Researcher: The design is an antibody Fv against a helix-turn-helix domain protein from Acidobacteriaceae.

Target: MNLSSVGIPSNTNGQDASVNQSYSLPRDISSRFGRRLRELRQSRNLTQLAMAEQFGIDRSFISDVECGRKSISLPTLEVMALGFKLSLSDILRGI

Starting design: VH: QVQLQQPGTELVNPGASLKMSCKTSGYSVYYLIIHWVKQTPGQGLEWIGAIQAIADYTSYSQKFKGKATLTTDTSSSTAYMQLSSLTSEDSAVYYCARQRGEFLAYWGQGTSVTVSS VL: QIVLTQSPSSLAVSVGEKVTLSCKSSQSLLNEEAQKNLLAWYQQKSGRSPKLLLHWASTRESGVPDRFTGSGSGTDFTLTISSVKAEDLAVYYCQQRLESPSTFGGGTKLEIK

Modelled complex:
Amino acid sequence: MNLSSVGIPSNTNGQDASVNQSYSLPRDISSRFGRRLRELRQSRNLTQLAMAEQFGIDRSFISDVECGRKSISLPTLEVMALGFKLSLSDILRGI
Amino acid sequence: QVQLQQPGTELVNPGASLKMSCKTSGYSVYYLIIHWVKQTPGQGLEWIGAIQAIADYTSYSQKFKGKATLTTDTSSSTAYMQLSSLTSEDSAVYYCARQRGEFLAYWGQGTSVTVSS
Amino acid sequence: QIVLTQSPSSLAVSVGEKVTLSCKSSQSLLNEEAQKNLLAWYQQKSGRSPKLLLHWASTRESGVPDRFTGSGSGTDFTLTISSVKAEDLAVYYCQQRLESPSTFGGGTKLEIK
Repeated sequence: MNLSSVGIPSNTNGQDASVNQSYSLPRDISSRFGRRLRELRQSRNLTQLAMAEQFGIDRSFISDVECGRKSISLPTLEVMALGFKLSLSDILRGI
Repeated sequence: QVQLQQPGTELVNPGASLKMSCKTSGYSVYYLIIHWVKQTPGQGLEWIGAIQAIADYTSYSQKFKGKATLTTDTSSSTAYMQLSSLTSEDSAVYYCARQRGEFLAYWGQGTSVTVSS
Repeated sequence: QIVLTQSPSSLAVSVGEKVTLSCKSSQSLLNEEAQKNLLAWYQQKSGRSPKLLLHWASTRESGVPDRFTGSGSGTDFTLTISSVKAEDLAVYYCQQRLESPSTFGGGTKLEIK
């Protein structure tokens, strides 16, 4: 895999001309995942309450993750992916 | 029927740590959402935090961050709360409670903690 | 954090009287998505752990007598005991779970004359 093709500089000295100045990430990873999670939930017409009931996950936790206040572990990500019936790559799509 | 067993009384020295148990029966602690609540004599109830092992999730009231640590042991189906650096202000009854839906439907009998002065 | 203020702090009534207990919240407890209030009421008898009486502000928990009713929405909530029995001697607490940290009211002590 060529690291330059994903916007990550391949040059260890950090002077790679391919550092994409137009490439921007809107927020930290927790905020970006939180937005993705909210979109997935809302696209299925689920309230946070309904998601909590269906996934067996605390509603306050869902709220904290969606707002970017809590980071998420891989085991918890797997629980969410299973609940949405998505692969791990699909739940992370576009972030 | 879900039951939460707590030890009844703990006498501890100032400055020590105390790890108290909340043994669950009927369902594995792995799936439960366990809350911890402090009650001082003659005072109200005060939420400490909650833990859900399957979600790898803990949450604390700001007042108790650094004071309380919540863990579980799935093999013994037990939730734990550790209180550090005990003072007389920590003397209280401590409840564990299991969430059902959004609210605390099942409560342990409480652990009465006395920090010797 | 959300503050719950209960009133009165205590009262004494005779068996058979109607009692109304107040819980006021510093913020609305209405979850807009679900259109439900994230408030519960608990009863705690002396020497016992709290017992859930009402959830979602007005829904009785299984086994709770129908003389206990909850009402209100947003910031103002009440617990009504339509005809008090001697066994209702307890402290009554409200709790919100709209936001973390969850908080309780200071309690109302009900005594029976």

How does it sit?

Modeller: All structures and binding outcomes here are predicted rather than measured. Antibody residues carry VH or VL and are numbered sequentially along each chain; unprefixed residues are the target's. CDR-H2 lies along G56, D58, F61, K70, S73, T76 and V79. CDR-H3 and CDR-L3 meet D58 and R59, while CDR-L1 reaches R41, T47, Q48 and the hydrophobic L49.

Researcher: The first step is VH I54V/E102Q. VH I54 rests against V79, and VH E102 lies on L49 and forms a salt bridge with R59. What happens?

Modeller: The pair is predicted to stabilize the complex and becomes the template. VH V54 only grazes P75 and V79, and VH Q102 keeps L49 but gives up the salt bridge. VH I33 and VH Q52 now pack against I57, which may compensate, though neither mutation can be credited alone.

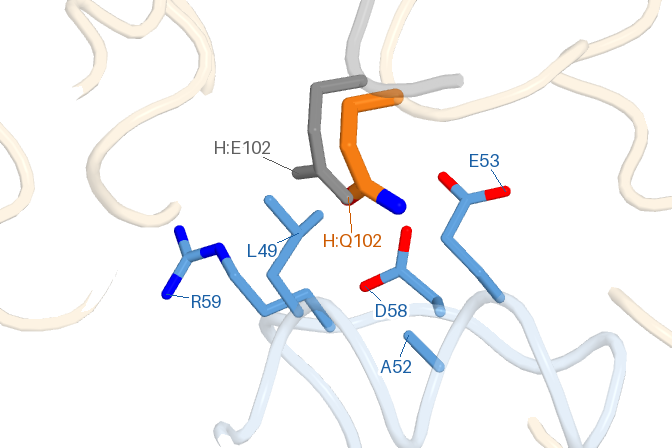
VH E102Q near target L49, D58 and R59, with the old side chain gray, the new one orange and target residues blue. Throughout, dashed lines are the polar contacts of just the one model drawn; a bond that most other predictions lack is treated as absent in the text.

Researcher: Next is VH Y57H/T58P. The tyrosine lies against D58 and F61, and the threonine's backbone hydrogen-bonds to K70.

Modeller: The modelled interaction gets much weaker, and no reliable pose emerges. Histidine offers less packing surface, and proline may distort the backbone that meets K70.

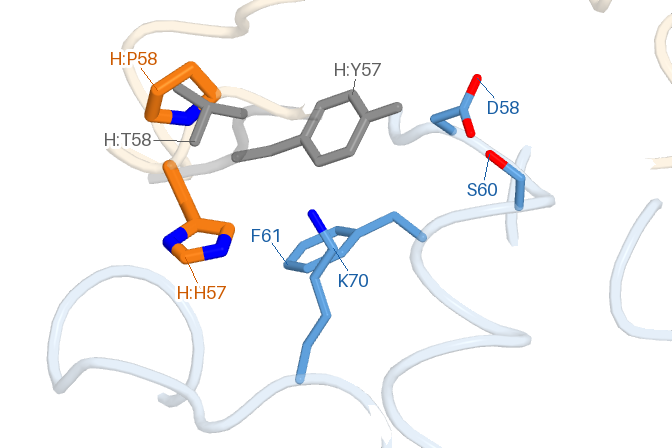
VH Y57H/T58P laid onto the earlier pose, beside target D58, F61 and K70.

Researcher: What about VH Q99K with VL E33S? VH Q99 hydrogen-bonds to D58. VL E33 pairs with R41, touches T47 and bonds to the Q48 backbone.

Modeller: That is expected to be a far weaker binder, with an uncertain pose. Serine lacks the charge and reach to pair with R41, a plausible cost, but the lysine may contribute too.

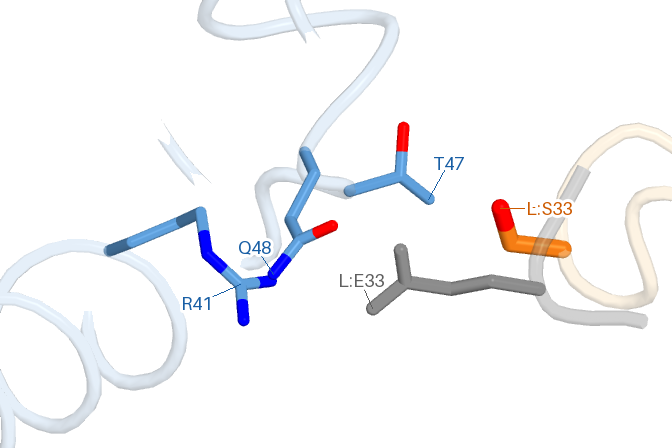
VL E33S laid onto the earlier pose, with target R41, T47 and Q48.

Researcher: And VH D56I with VL L98K? VH D56 hydrogen-bonds to S73, and the VL L98 backbone to R59.

Modeller: It comes out far behind in the prediction, without a dependable placement. Isoleucine's side chain cannot hydrogen-bond to S73, and lysine would bring positive charge near R59. Either could matter.

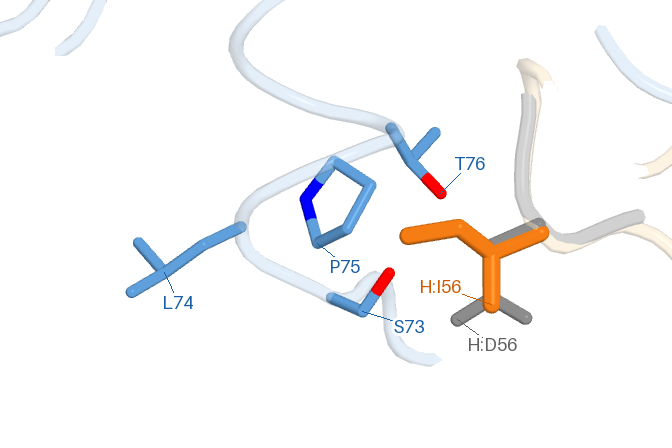
VH D56I laid onto the earlier pose, near target S73, P75 and T76.

Researcher: Then VH A55L/Q99R, where the alanine's backbone bonds to T76 and the glutamine to D58?

Modeller: These are predicted to destabilize the complex greatly, leaving the pose unresolved. Both add bulk, so crowding is possible. A positive charge offered to D58 evidently does not rescue the pair.

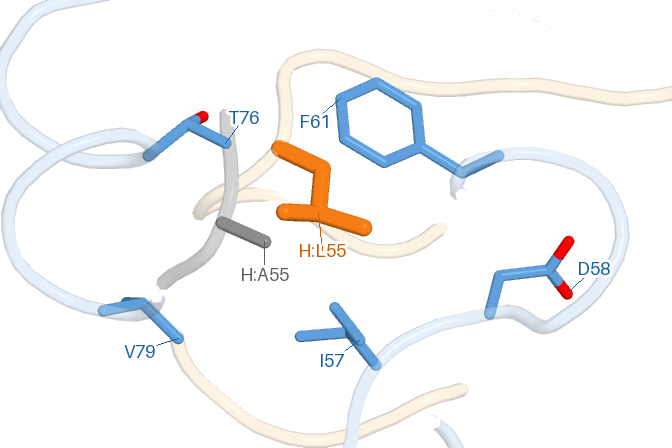
VH A55L among target I57, F61, T76 and V79.

Researcher: VL N31 just brushes R59. How does VL N31D fare?

Modeller: The modelled interaction gets much stronger, and this is the new template. VL D31 makes only light contact with L49 and R59, while VL K36 now settles against L49. The contacts hardly explain so large a gain, but a negative charge near R59 probably helps.

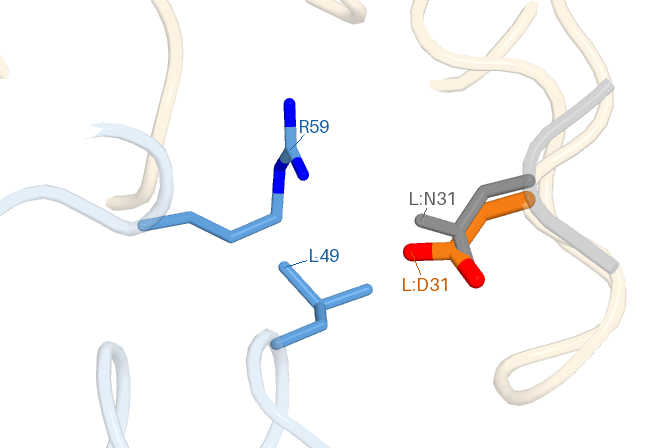
VL N31D beside target L49 and R59.

Researcher: Now VH Q99R/Q102F. VH Q99 bonds to D58, while VH Q102 lies against L49 and R59 and bonds to the R59 backbone.

Modeller: This falls far behind in the prediction. The arginine reaches G56 and the A52 backbone instead of D58, and the phenylalanine keeps only L49. VL D31 gains a salt bridge with R59, but CDR-H2 loses its bonds to S73 and K70, and its T76 bond moves from VH A55 to VH V54. The larger residues may be shifting the whole fit.

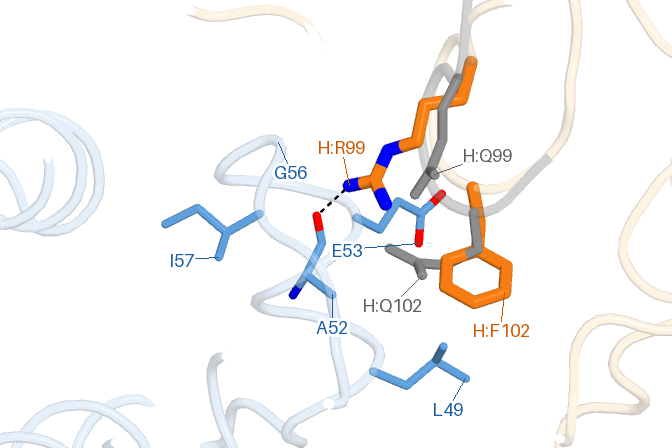
VH Q99R/Q102F near target L49, A52 and G56, with the old binder laid onto the new pose.

Researcher: What of VL D31F/L38E? Both residues lightly touch R59, and VL D31 also L49.

Modeller: A much weaker binder is expected, with no trustworthy pose. The pair removes the favorable aspartate and puts a charge in place of a leucine, so merely having an acid somewhere near R59 seems insufficient.

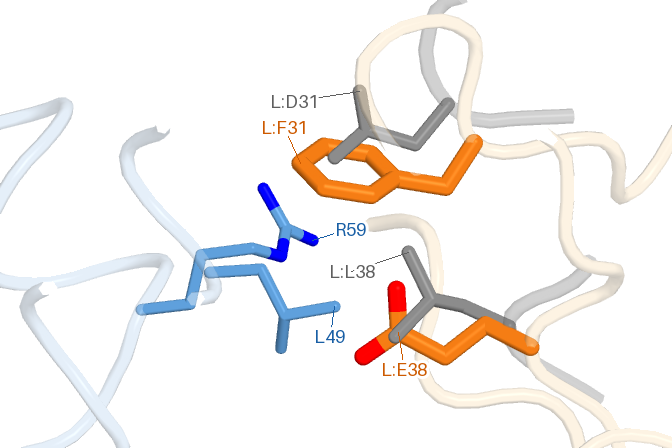
VL D31F/L38E with target L49 and R59.

Researcher: Take VH A55Q alone, at the residue whose backbone bonds to T76.

Modeller: It is predicted to destabilize the complex considerably. The glutamine keeps that bond and adds packing against I57, F61 and T76, but VH D56 loses its hydrogen bond to S73. A long polar side chain probably fits this largely hydrophobic spot poorly, despite touching more of it.

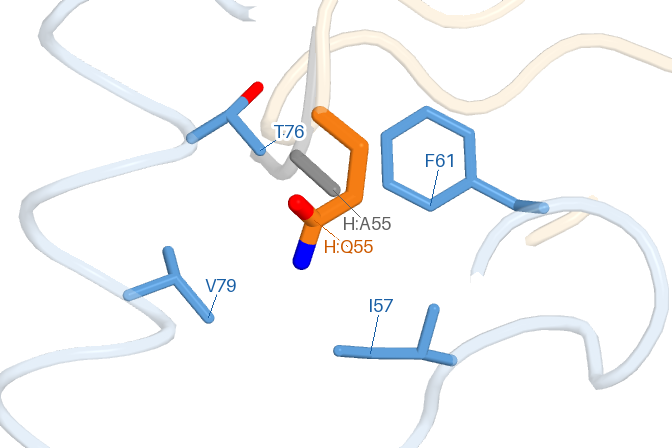
VH A55Q beside target I57, F61 and T76.

Researcher: And VH A55G/Y57S? The alanine has that T76 bond, and the tyrosine packs against D58 and F61 and hydrogen-bonds to D58.

Modeller: The modelled interaction gets far weaker. Glycine preserves the T76 bond, but serine retains only F61, and the bond from VH D56 to S73 disappears again. Losing the ring's hold on D58 is a likely cost, and glycine may loosen the loop.

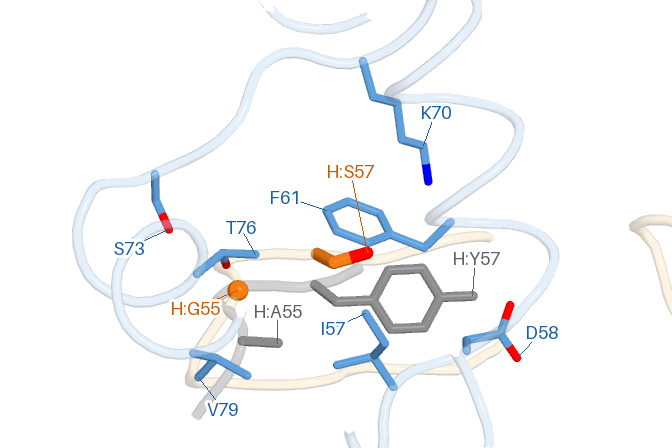
VH A55G/Y57S with target D58, F61 and T76.

Researcher: The next step is VH I33E/G101A. The isoleucine sits against I57 and D58, and the glycine skims E53.

Modeller: That lands far behind in the prediction, and its pose is uncertain. I suspect the glutamate, which replaces hydrophobic packing with a negative charge beside D58, though it is not isolated.

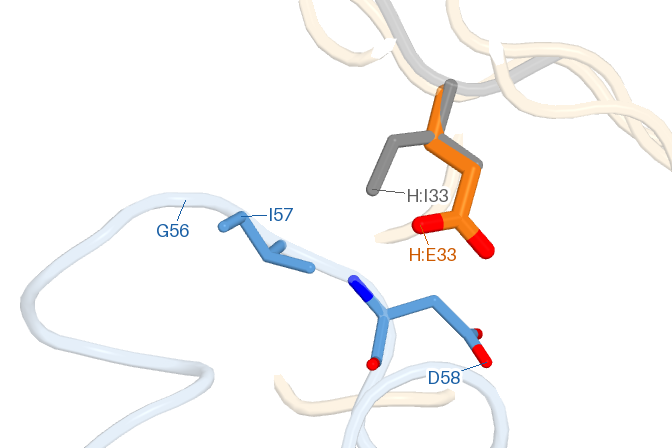
VH I33E near target G56, I57 and D58.

Researcher: What about VH I33F/Y57F? VH I33 covers I57 and D58, and VH Y57 has its D58 bond and F61 packing.

Modeller: It is expected to be a much weaker binder, again with no reliable pose. VH F57 lacks the hydroxyl for bonding to D58, and VH F33 may be too bulky.

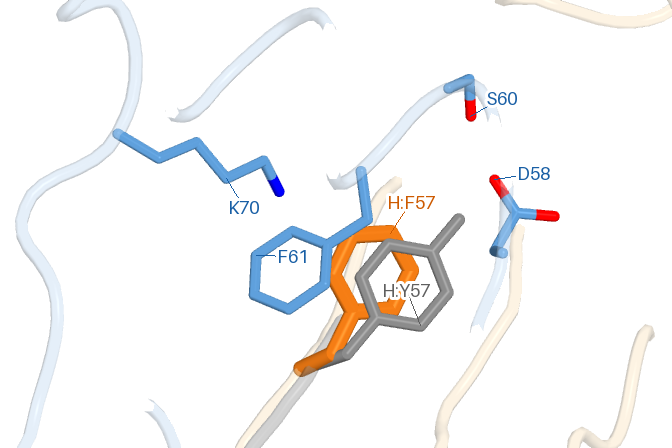
VH Y57F laid onto the earlier pose, beside target D58 and F61.

Researcher: Then VH G101A with VL L98Q? The glycine skims E53, and the leucine bonds to R59 through its backbone.

Modeller: This comes out ahead in the prediction and becomes the template. VH A101 still only skims E53, while VL Q98 keeps the backbone bond and adds a hydrogen bond to R59. VL D31 forms a salt bridge with R59, VL L38 packs against that arginine, and VH Q102 bonds to the I57 backbone. A better-enclosed R59 may explain the gain, though the alanine could share the credit. Its presence here also points to VH I33E as the earlier problem.

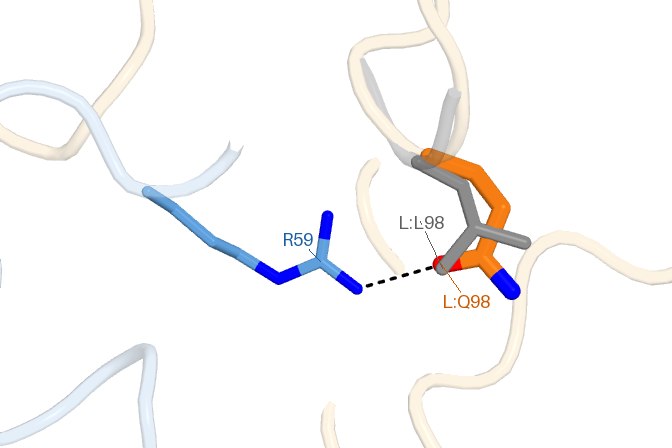
VL L98Q beside target R59.

Researcher: How about VH Q99N with VL Q98L? VH Q99 now only brushes I57 and D58, while VL Q98 bonds to R59 through backbone and side chain.

Modeller: The modelled interaction gets weaker. The shorter asparagine makes no lasting contact, and the leucine keeps just the backbone bond. VL D31 loses its salt bridge, and VH Q102 leaves L49. That fits a role for VL Q98 in holding R59, without isolating it.

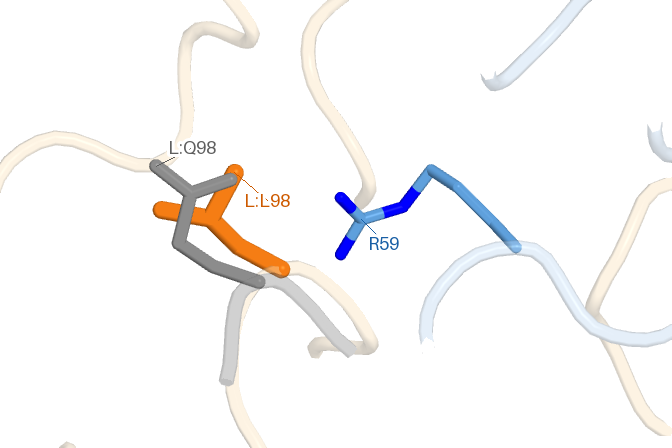
VL Q98L beside target R59.

Researcher: And VH Y57E, replacing the tyrosine that bonds to D58 and packs against D58 and F61?

Modeller: It is predicted to destabilize the complex. The glutamate keeps F61 and forms a salt bridge with K70, but loses D58. VH D56 moves from S73 to P75, and VH T58 loses its K70 bond. The new charge pair apparently cannot repay those losses.

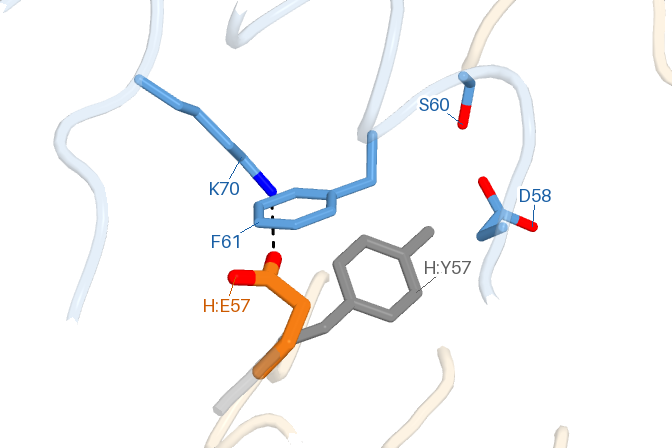
VH Y57E with target D58, F61 and K70.

Researcher: Which design is best overall?

Modeller: The one carrying VH I54V/G101A/E102Q and VL N31D/L98Q. It is expected to be a much stronger binder than the starting design, and its interface is predicted with confidence.

Final design: VH: QVQLQQPGTELVNPGASLKMSCKTSGYSVYYLIIHWVKQTPGQGLEWIGAIQAVADYTSYSQKFKGKATLTTDTSSSTAYMQLSSLTSEDSAVYYCARQRAQFLAYWGQGTSVTVSS VL: QIVLTQSPSSLAVSVGEKVTLSCKSSQSLLDEEAQKNLLAWYQQKSGRSPKLLLHWASTRESGVPDRFTGSGSGTDFTLTISSVKAEDLAVYYCQQRQESPSTFGGGTKLEIK

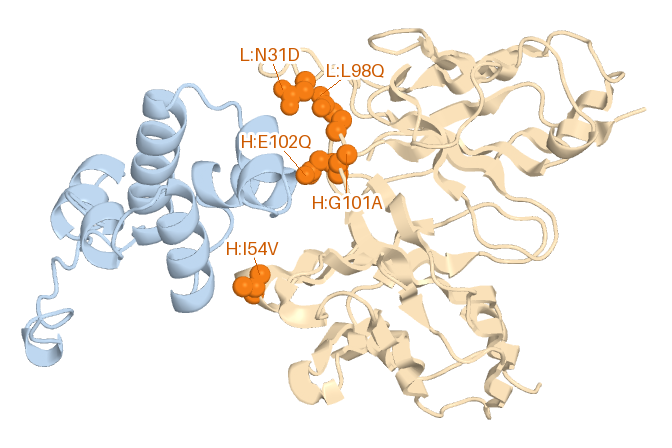
The whole final complex, with the target pale blue, the binder pale orange and side chains that differ from the start as orange spheres.

Researcher: So what does this target want from a binder?

Modeller: The predictions favor surrounding R59 with an acid at VL 31 and neutral amides at VL 98 and VH 102. Around D58 they favor VH Y57's ring and hydroxyl, the aliphatic VH I33 and the positive VL R97. L49 is covered by VL A34, K36, L38 and W56, and the acidic VL E33 pairs with R41. CDR-H2 does best with a small VH A55 at T76, VH D56 bonded to S73 and the VH T58 backbone at K70.

They disfavor longer side chains at VH 55 and replacing VH Y57 with glutamate. Other replacements of that tyrosine, positive residues at VH 99 or VL 98, and acid or bulk at VH 33 also look unfavorable, though that evidence comes only from paired mutations. An added contact or salt bridge is no predicted gain when it costs CDR-H2 its existing hydrogen bonds.